Reading the interface of a minibinder, one step at a time

The target is an SRPBCC family protein from Halobellus, possibly a single domain of it, and the binder is an 80-residue miniprotein with three helices. All structures here are models, and whether binding rises or falls is a computed prediction that no experiment has checked.

Target sequence: MREVALSEFVLARPPAVHRALSPSEMVAAEGTFEIADTREDEAGTAIVASAPGVTVLLRFQPRENGLAYTAAGEVGPFDHLETEVTVEPERNGSRVTMRSTVSLNLPVPFADRIAAWKRRGELRRALDELVDSVP

Starting binder: MSREERRRLRRRLFEEAAELLRELISMSAKFSARDEDFFDFIISEWYEAGERYEGKEPEAEAEELIDILEEEIEEARRRR

Backbone model:
């Protein structure tokens, strides 16, 4: 199991950054999966994400200062995927942190290193898109 | 560096990563057919990355990936 984290200062107040956080836009910006279905209920948003030969169910939970999501392990390649986005005040703007923990359902230790490398790239793209989307 | 020269560099780096992953897989325990399909998908993405990779710094990302794979190959050689 491996953890990756990124953070960046955004010249926008925390409520504006928080309002820009969108589950569907985050999945799209990460770039690996296409969105096959989105469902919303009282607990939050669930997204079915797919790529050739791979389907993942992502469950998003709102947070007071951001959002979080996990992958349901029965459908996809993950033994564990958990991501948390936090938005905190910093000077005249916000500090946005994206943190993810990943483990693949593969019988080799190098698989988690590759997954962590891929997660870091995905989070960089999501963070950059979030920054670009805030006025 | 020109846009075309950068594309050729990206292609070369990701192709090198794909070849290193293949070597690493060959040194490892046998995988199920589903595991092999997953690795084949990853490898094919890397072969196409020169034209399709939308990361912000794809050359640096590919170099990091190559470093990871070389370390893992070296570790696998020591365990044998």
């Amino acid at each position: 199991m491996r953890e990756v984290a990124l953070s960046e200062f955004v010249l926008a107040r925390p409520p504006a950054v928080h309002r820009a956080l969108s589950p569907s836009e985050m999945v799209a910006a990460e770039g690996t999966f296409e969105i096959a279905d989105t469902r919303e209920d009282e607990a939050g948003t669930a997204i079915v994400a797919s790529a050739p030969g791979v389907t993942v169910l992502l469950r998003f939970q709102p947070r007071e200062n951001g959002l979080a999501y996990t992958a349901a392990g029965e459908v996809g390649p993950f033994d564990h995927l958990e991501t948390e986005v936090t938005v905190e005040p910093e000077r005249n703007g916000s500090r946005v942190t994206m943190r993810s923990t990943v483990s693949l359902n593969l019988p080799v230790p190098f698989a988690d290193r590759i997954a962590a490398w891929k997660r870091r790239g995905e989070l960089r793209r999501a963070l950059d898109e979030l920054v670009d989307s805030v006025p | 560096m020109s846009r075309e020269e950068r594309r050729r560099l990206r292609r070369r780096l990701f192709e090198e990563a794909a070849e290193l992953l293949r070597e690493l897989i060959s040194m490892s325990a046998k995988f199920s057919a589903r595991d092999e399909d997953f690795f084949d998908f990853i490898i094919s993405e890397w072969y196409e990355a020169g034209e399709r990779y939308e990361g912000k710094e794809p050359e640096a990302e590919a170099e990091e990936l190559i470093d990871i794979l070389e370390e893992e190959i070296e570790e696998a050689r020591r365990r044998r």

The binder's second helix lays Phe38 and Phe41 against a patch that includes target Ala51, Pro52, Val54 and Pro77. Its third helix runs along target Arg113, Ile114 and Trp117, while its first reaches target Phe110 and Trp117.

Each step mutates the reference, the best design so far, and is compared with it. Mutated residues always belong to the binder, and the partners they touch belong to the target.

Problem 1. Phe31 rests on target Pro107 and Val108, Glu45 forms a salt bridge with Lys118, and Gly55 grazes Arg125. What do p.Phe31Leu, p.Glu45Asp and p.Gly55Tyr do together?

Solution. They are predicted to improve binding, and the variant becomes the reference. Leu31 and Asp45 keep their partners, while Tyr55 lies against Arg125. A ring covering arginine's flat end plausibly helps, though the mutations share the credit.

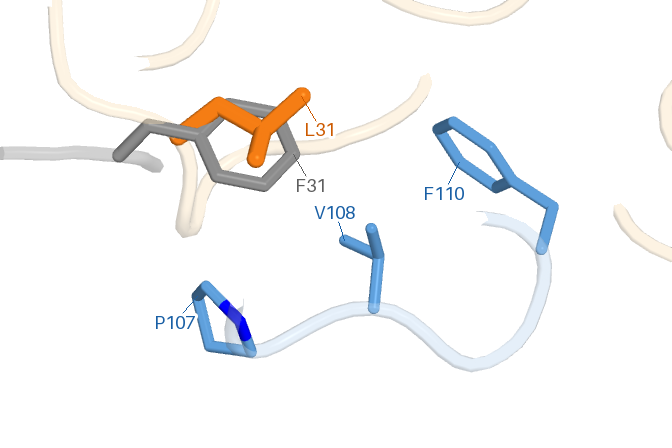
The p.Phe31Leu site by target Pro107, Val108 and Phe110, with the old side chain gray, the new one orange and target residues blue. Throughout, dashed lines are the polar contacts of just the one model drawn; some don't hold up in repeat predictions, and the text doesn't count them.

Problem 2. Arg34 brushes target Gly53, and Glu72 touches Phe110 and pairs with Arg113. How do p.Arg34Asn and p.Glu72Tyr fare?

Solution. The variant scores below the reference. Asn34 has no stable partner. Tyr72 spreads across Pro109, Phe110 and Arg113 without the salt bridge, so broader contact alone seems insufficient.

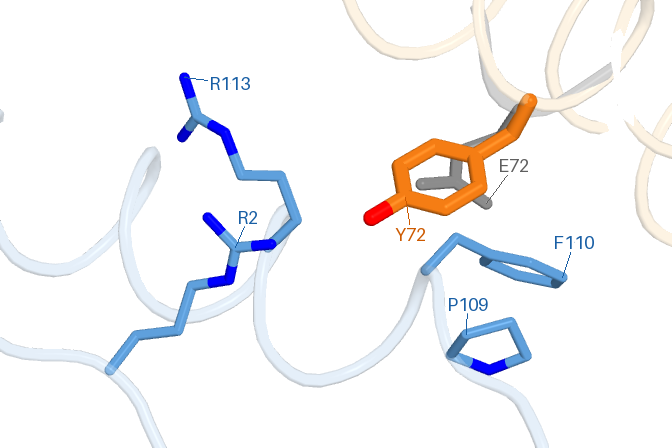
The p.Glu72Tyr site with target Arg2, Pro109, Phe110 and Arg113.

Problem 3. Phe38 sits against target Val54, Pro77 and Leu104, Leu65 meets Trp117, and Arg79 skims Pro109. What follows from p.Phe38Leu, p.Leu65Tyr and p.Arg79Tyr?

Solution. The set is predicted to weaken binding. Leu38 trades Val54 and Leu104 for Leu106, Tyr65 adds Ile114, and Tyr79 finds no lasting contact. Leucine may be too small for the hydrophobic patch that phenylalanine covers.

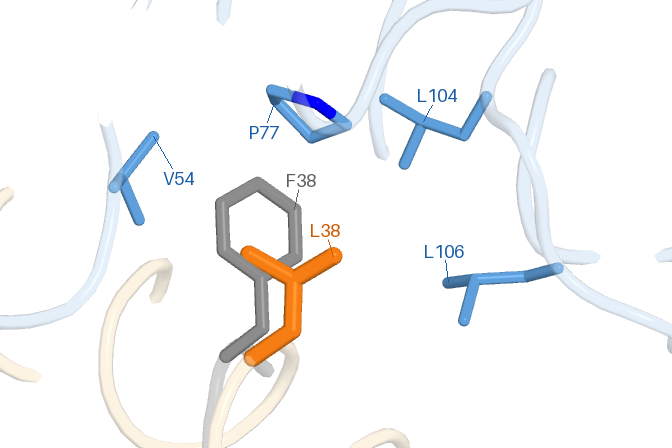
The p.Phe38Leu site with target Val54, Pro77, Leu104 and Leu106.

Problem 4. With Phe38 on that patch and Glu72 beside target Phe110 and Arg113, what happens with p.Phe38His and p.Glu72Ser?

Solution. The design comes out far behind in the prediction. His38 only grazes Val54, Gly76 and Pro77, and Ser72 leaves its partners to hydrogen bond with the Pro109 backbone. Both smaller, polar replacements probably give up useful nonpolar contact.

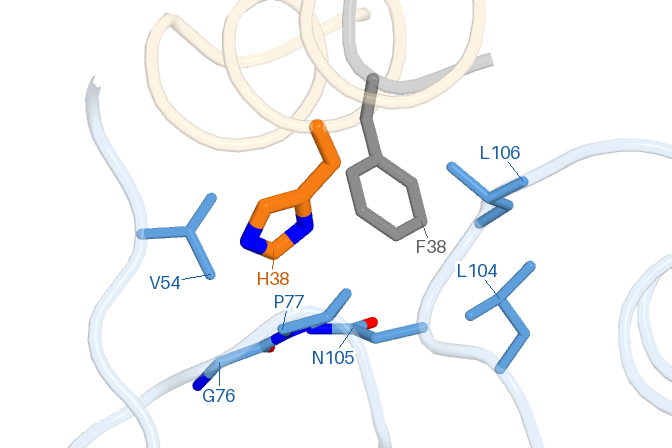
The p.Phe38His site with target Val54, Gly76, Pro77, Leu104, Asn105 and Leu106.

Problem 5. Phe41 covers target Thr32, Ala51 and Pro52, and Tyr55 leans on Arg125. Where do p.Phe41Ala and p.Tyr55Gly leave the design?

Solution. It is inferior by the score. Neither small residue holds on to the target. Binder Tyr53 moves onto Arg125, but that apparently cannot make up for the missing rings.

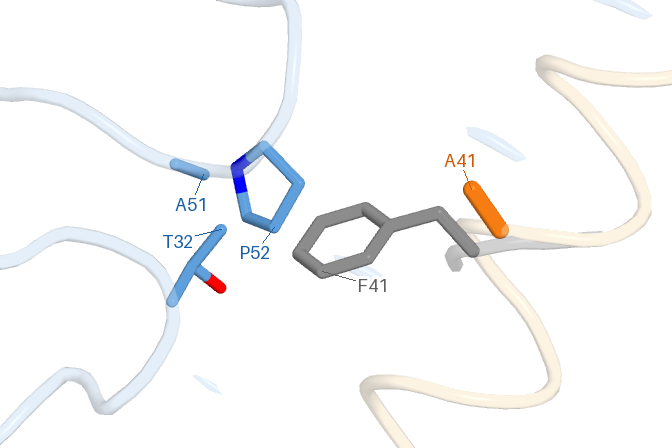
The p.Phe41Ala site with target Thr32, Ala51 and Pro52.

Problem 6. Asp35 touches target Leu106, and Leu65 touches Trp117. What is the effect of p.Asp35Glu and p.Leu65Met?

Solution. These conservative mutations are predicted to impair binding. Both keep their partners and Met65 also reaches Ile114, which binder Leu69 loses. The longer chain may disturb its neighbor, but the contacts give no clear explanation.

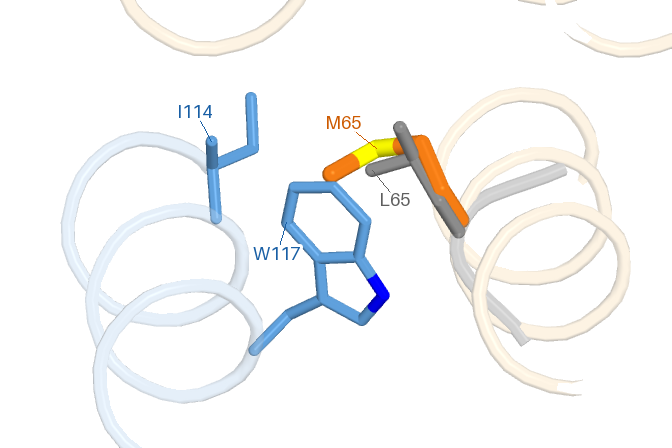
The p.Leu65Met site with target Ile114 and Trp117.

Problem 7. Asp45 pairs with target Lys118, while Glu64 lies on Trp117 and pairs with Arg120. How do p.Asp45Thr and p.Glu64Asp compare?

Solution. The variant scores about level, and the reference stays. Thr45 touches Thr32 and hydrogen bonds to Lys118, while Asp64 loses Arg120 and hardly reaches Trp117. Neither salt bridge looks essential, although gains and losses could be canceling.

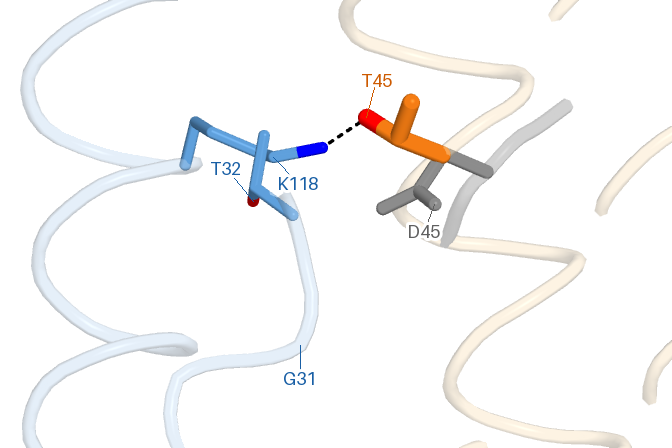
The p.Asp45Thr site with target Gly31, Thr32 and Lys118.

Problem 8. Leu24 contacts target Phe110, and Lys30 rests on Pro107. What comes of p.Leu24Phe and p.Lys30Arg?

Solution. The pair is predicted to weaken binding sharply. Phe24 still meets Phe110, and Arg30 hydrogen bonds to the Pro107 backbone. Binder Phe39, Leu69 and Glu72 each lose some packing, perhaps because the added bulk unsettles the fit.

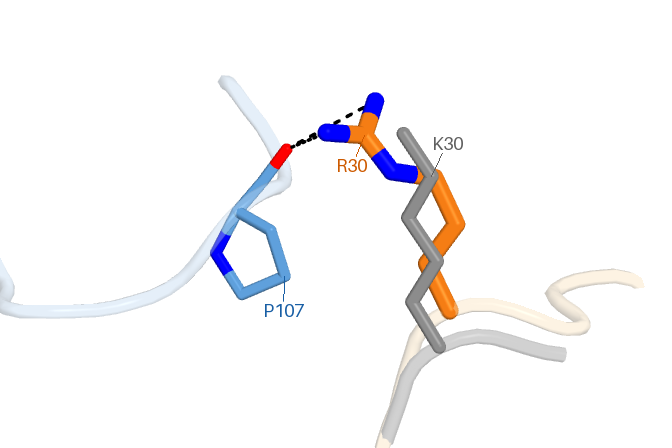
The p.Lys30Arg site with target Pro107.

Problem 9. Ile42 touches target Lys118, Glu61 has a backbone hydrogen bond with Trp117 and a salt bridge with Arg125, and Glu72 pairs with Arg113. What about p.Ile42Val, p.Glu61Tyr and p.Glu72Arg?

Solution. This variant scores far below the reference and cannot be placed reliably, so its contacts are unknown. Removing acids and adding arginine opposite a positively charged helix is a plausible cause.

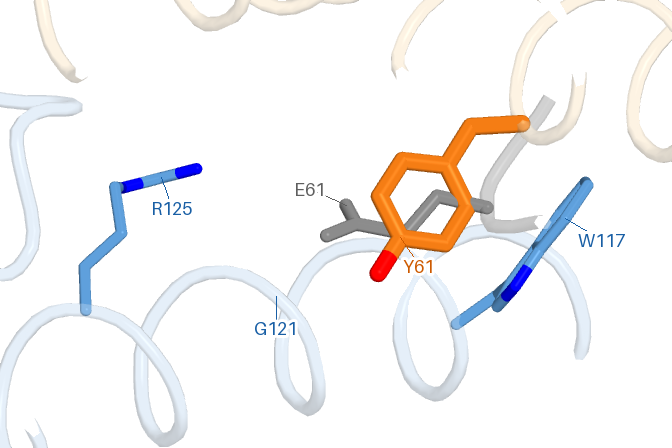
The p.Glu61Tyr site with target Trp117, Gly121 and Arg125.

Problem 10. Tyr55 meets target Arg125, Glu64 meets Trp117 and Arg120, and Glu72 meets Phe110 and Arg113. What do p.Tyr55Ser, p.Glu64Tyr and p.Glu72Asp bring?

Solution. They are predicted to impair binding severely, and the binder shifts. Ser55 loses hold, Tyr64 keeps only Trp117, and Asp72 retains Phe110 and the salt bridge. Binder Lys56 ends up near target Arg124, where like charges may repel.

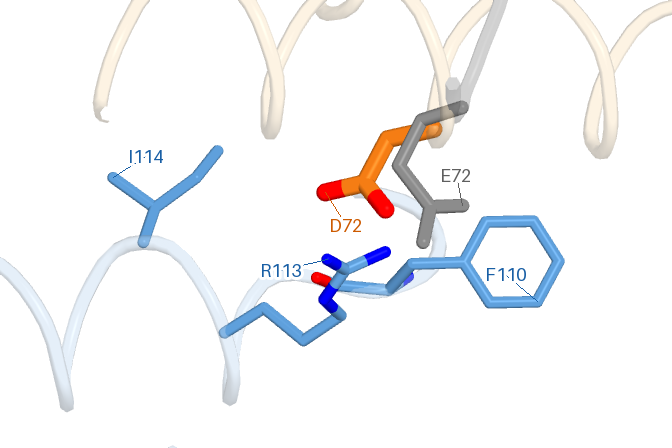
The p.Glu72Asp site with target Phe110, Arg113 and Ile114.

Problem 11. Phe41 lies over target Thr32, Ala51 and Pro52, and Glu61 links Trp117 and Arg125. How does the design respond to p.Phe41Tyr and p.Glu61Asp?

Solution. It falls behind in the prediction. Tyr41 keeps Ala51 and Pro52 and hydrogen bonds to the Thr32 backbone. Asp61 keeps Trp117 but swaps Arg125 for Arg124. These reasonable-looking contacts leave the loss unexplained.

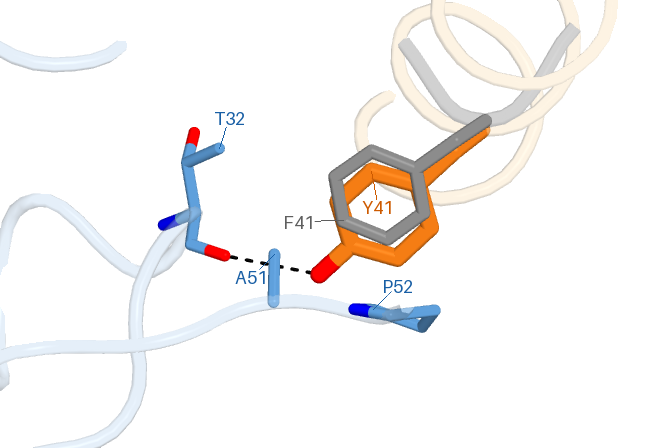
The p.Phe41Tyr site with target Thr32, Ala51 and Pro52.

Problem 12. Asp45 pairs with target Lys118, Lys56 pairs with Asp128, and Ile68 rests on Arg113. What results from p.Asp45Tyr, p.Lys56Asn and p.Ile68Tyr?

Solution. The variant is far inferior by the score, with no trustworthy model of how it sits. Tyrosine may be too bulky at 45 or 68, but the cause cannot be isolated.

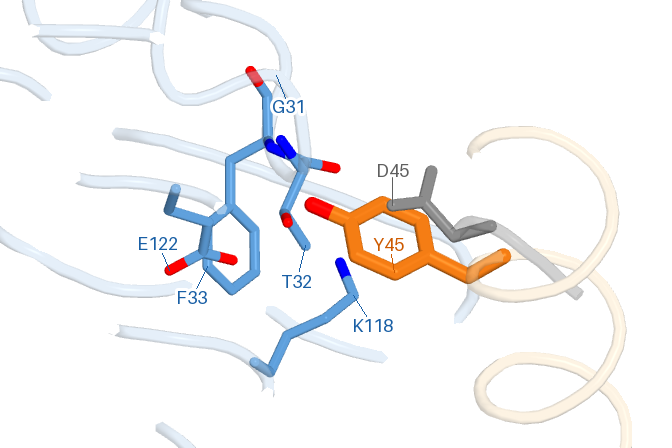
The p.Asp45Tyr site, with the variant laid onto the earlier pose beside target Gly31, Thr32, Phe33, Lys118 and Glu122.

Problem 13. Asp35 lies against target Leu106, and Lys56 against Asp128. What changes with p.Asp35Met and p.Lys56Ser?

Solution. The prediction is for weaker binding. Met35 keeps Leu106 and Ser56 has no regular partner. Binder Leu31 and Phe39 also slip from target Pro107 and Val108, respectively, so a looser grip on that loop may contribute.

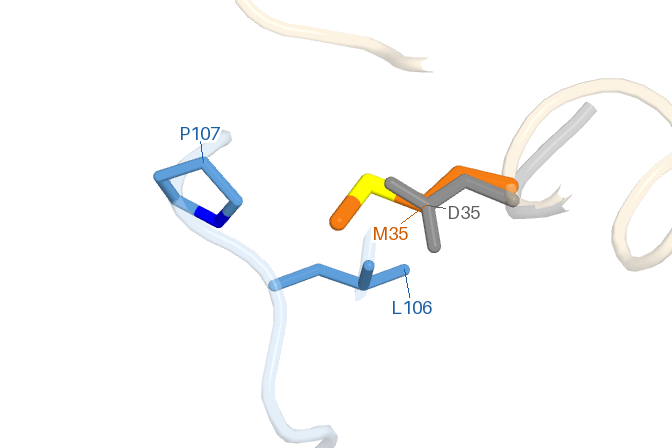
The p.Asp35Met site with target Leu106 and Pro107.

Problem 14. Lys30 touches target Pro107, and Arg34 only skims Gly53. Where do p.Lys30Leu and p.Arg34Tyr land?

Solution. They score below the reference. Leu30 and Tyr34 repeat the old contacts, so their greater hydrophobicity seems to buy nothing. Farther away, binder Lys56 loses target Asp128.

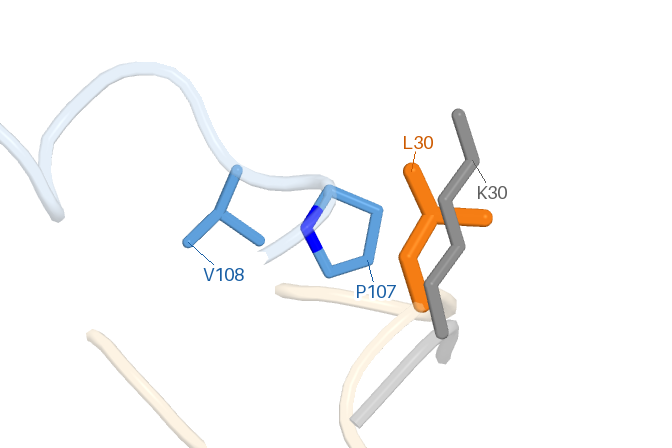
The p.Lys30Leu site with target Pro107 and Val108.

Problem 15. Leu24 meets target Phe110, and Leu65 meets Trp117. What do p.Leu24Tyr and p.Leu65Trp do?

Solution. They are predicted to weaken binding greatly. Tyr24 stays on Phe110, but Trp65 leaves Trp117 for Phe110, Arg113 and Ile114. The binder moves and its Tyr55 loses Arg125, suggesting that the larger rings do not fit the original arrangement.

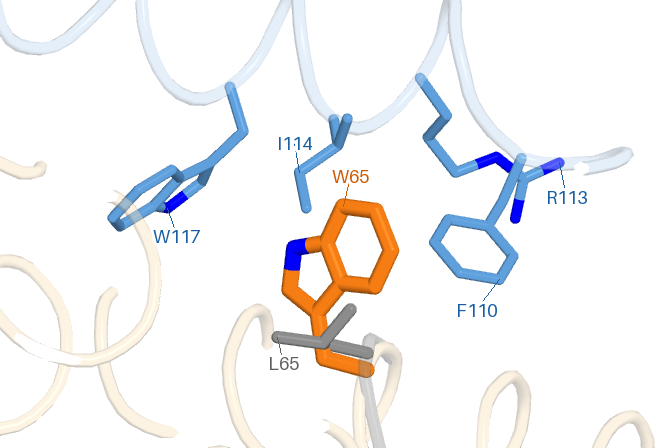
The p.Leu65Trp site, with the old binder laid onto the new pose beside target Phe110, Arg113, Ile114 and Trp117.

Problem 16. Glu64 and Leu65 both touch target Trp117, and Glu64 also pairs with Arg120. How do p.Glu64Lys and p.Leu65Trp turn out?

Solution. The design comes out far behind in the prediction, and its placement is uncertain. Lysine could repel Arg120, and tryptophan may again crowd the interface.

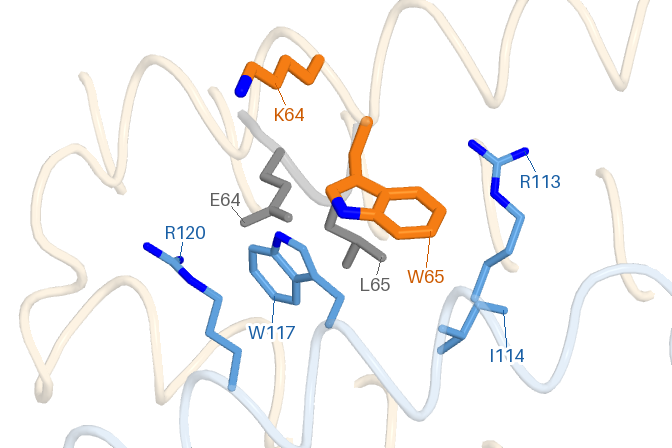
The p.Glu64Lys and p.Leu65Trp sites with target Arg113, Ile114, Trp117 and Arg120.

Problem 17. Asp45 forms a salt bridge with target Lys118, and Trp46 rests on Trp117. What happens with p.Asp45Asn and p.Trp46Glu?

Solution. The pair is predicted to strengthen binding and becomes the reference. Asn45 hydrogen bonds to Thr32, Lys118 and the Gly31 backbone. Glu46 keeps Trp117 and forms salt bridges with Lys118 and Arg125. The acid seems better placed here, leaving a neutral amide to bridge loop and helix. The gain comes despite binder Lys56 losing Asp128 and Glu61 losing Arg125.

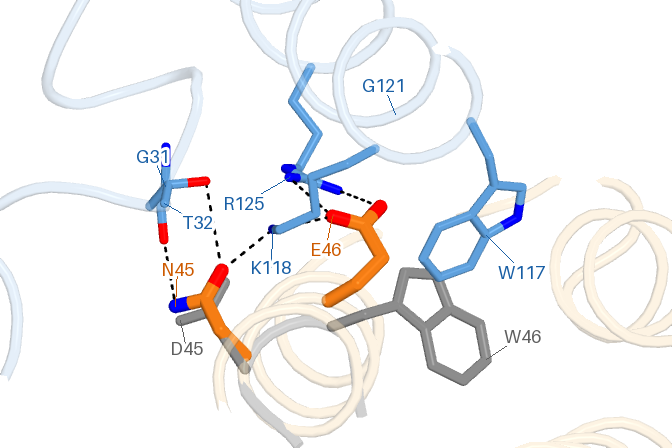
The p.Asp45Asn and p.Trp46Glu sites with target Gly31, Thr32, Trp117, Lys118, Gly121 and Arg125.

Problem 18. Glu64 still contacts target Trp117 and Arg120, and Glu72 contacts Phe110 and Arg113. What follows from p.Glu64Asp and p.Glu72Leu?

Solution. Predicted binding is essentially unchanged, so the reference stands. Asp64 just brushes Trp117, and Leu72 keeps only Phe110. Both salt bridges appear dispensable here, perhaps because leucine preserves nonpolar contact and binder Tyr53 gains a hydrogen bond to target Glu129.

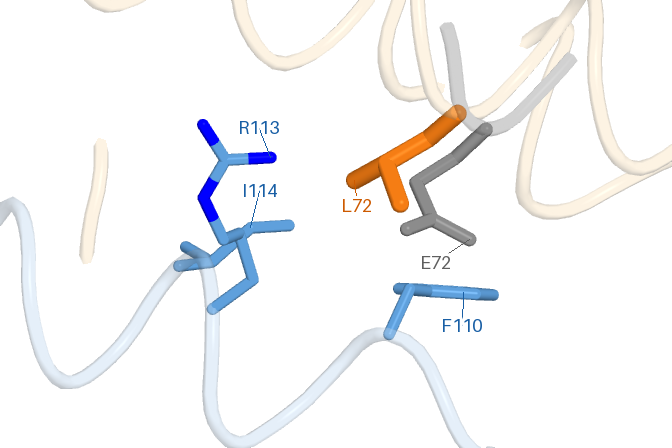
The p.Glu72Leu site with target Phe110, Arg113 and Ile114.

The best design comes from step 17. Relative to the start it carries p.Phe31Leu, p.Glu45Asn, p.Trp46Glu and p.Gly55Tyr, scores far higher, and has a confidently modeled interface.

Final binder: MSREERRRLRRRLFEEAAELLRELISMSAKLSARDEDFFDFIISNEYEAGERYEYKEPEAEAEELIDILEEEIEEARRRR

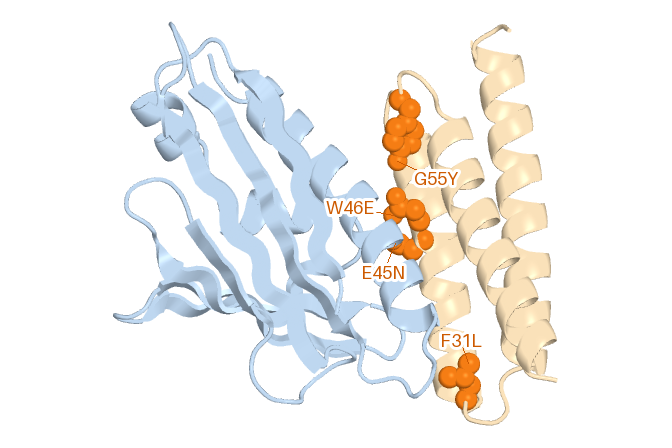
The final complex, with the target pale blue, the binder pale orange and side chains that differ from the start as orange spheres.

What does this target want? Since mutations always came in groups, advice on single positions is inference. The predictions favor a well-fitted hydrophobic center: binder Phe38 on target Val54 and Pro77, Phe41 on Ala51 and Pro52, and Phe39 among Leu106, Phe110, Ala111 and Ile114. Leucine suits binder positions 24, 31 and 65, facing target Phe110, the Pro107 loop and Trp117.

Beside that center, they favor a neutral hydrogen-bonding amide at binder position 45, glutamate at 46 between target Lys118 and Arg125, and tyrosine at 55 near Arg124 and Arg125. The salt bridges from binder positions 56, 64 and 72 look more negotiable. The predictions argue against removing the rings at 38 and 41, enlarging the leucines at 24 and 65, and pointing positive charge at the target's arginine-rich helix.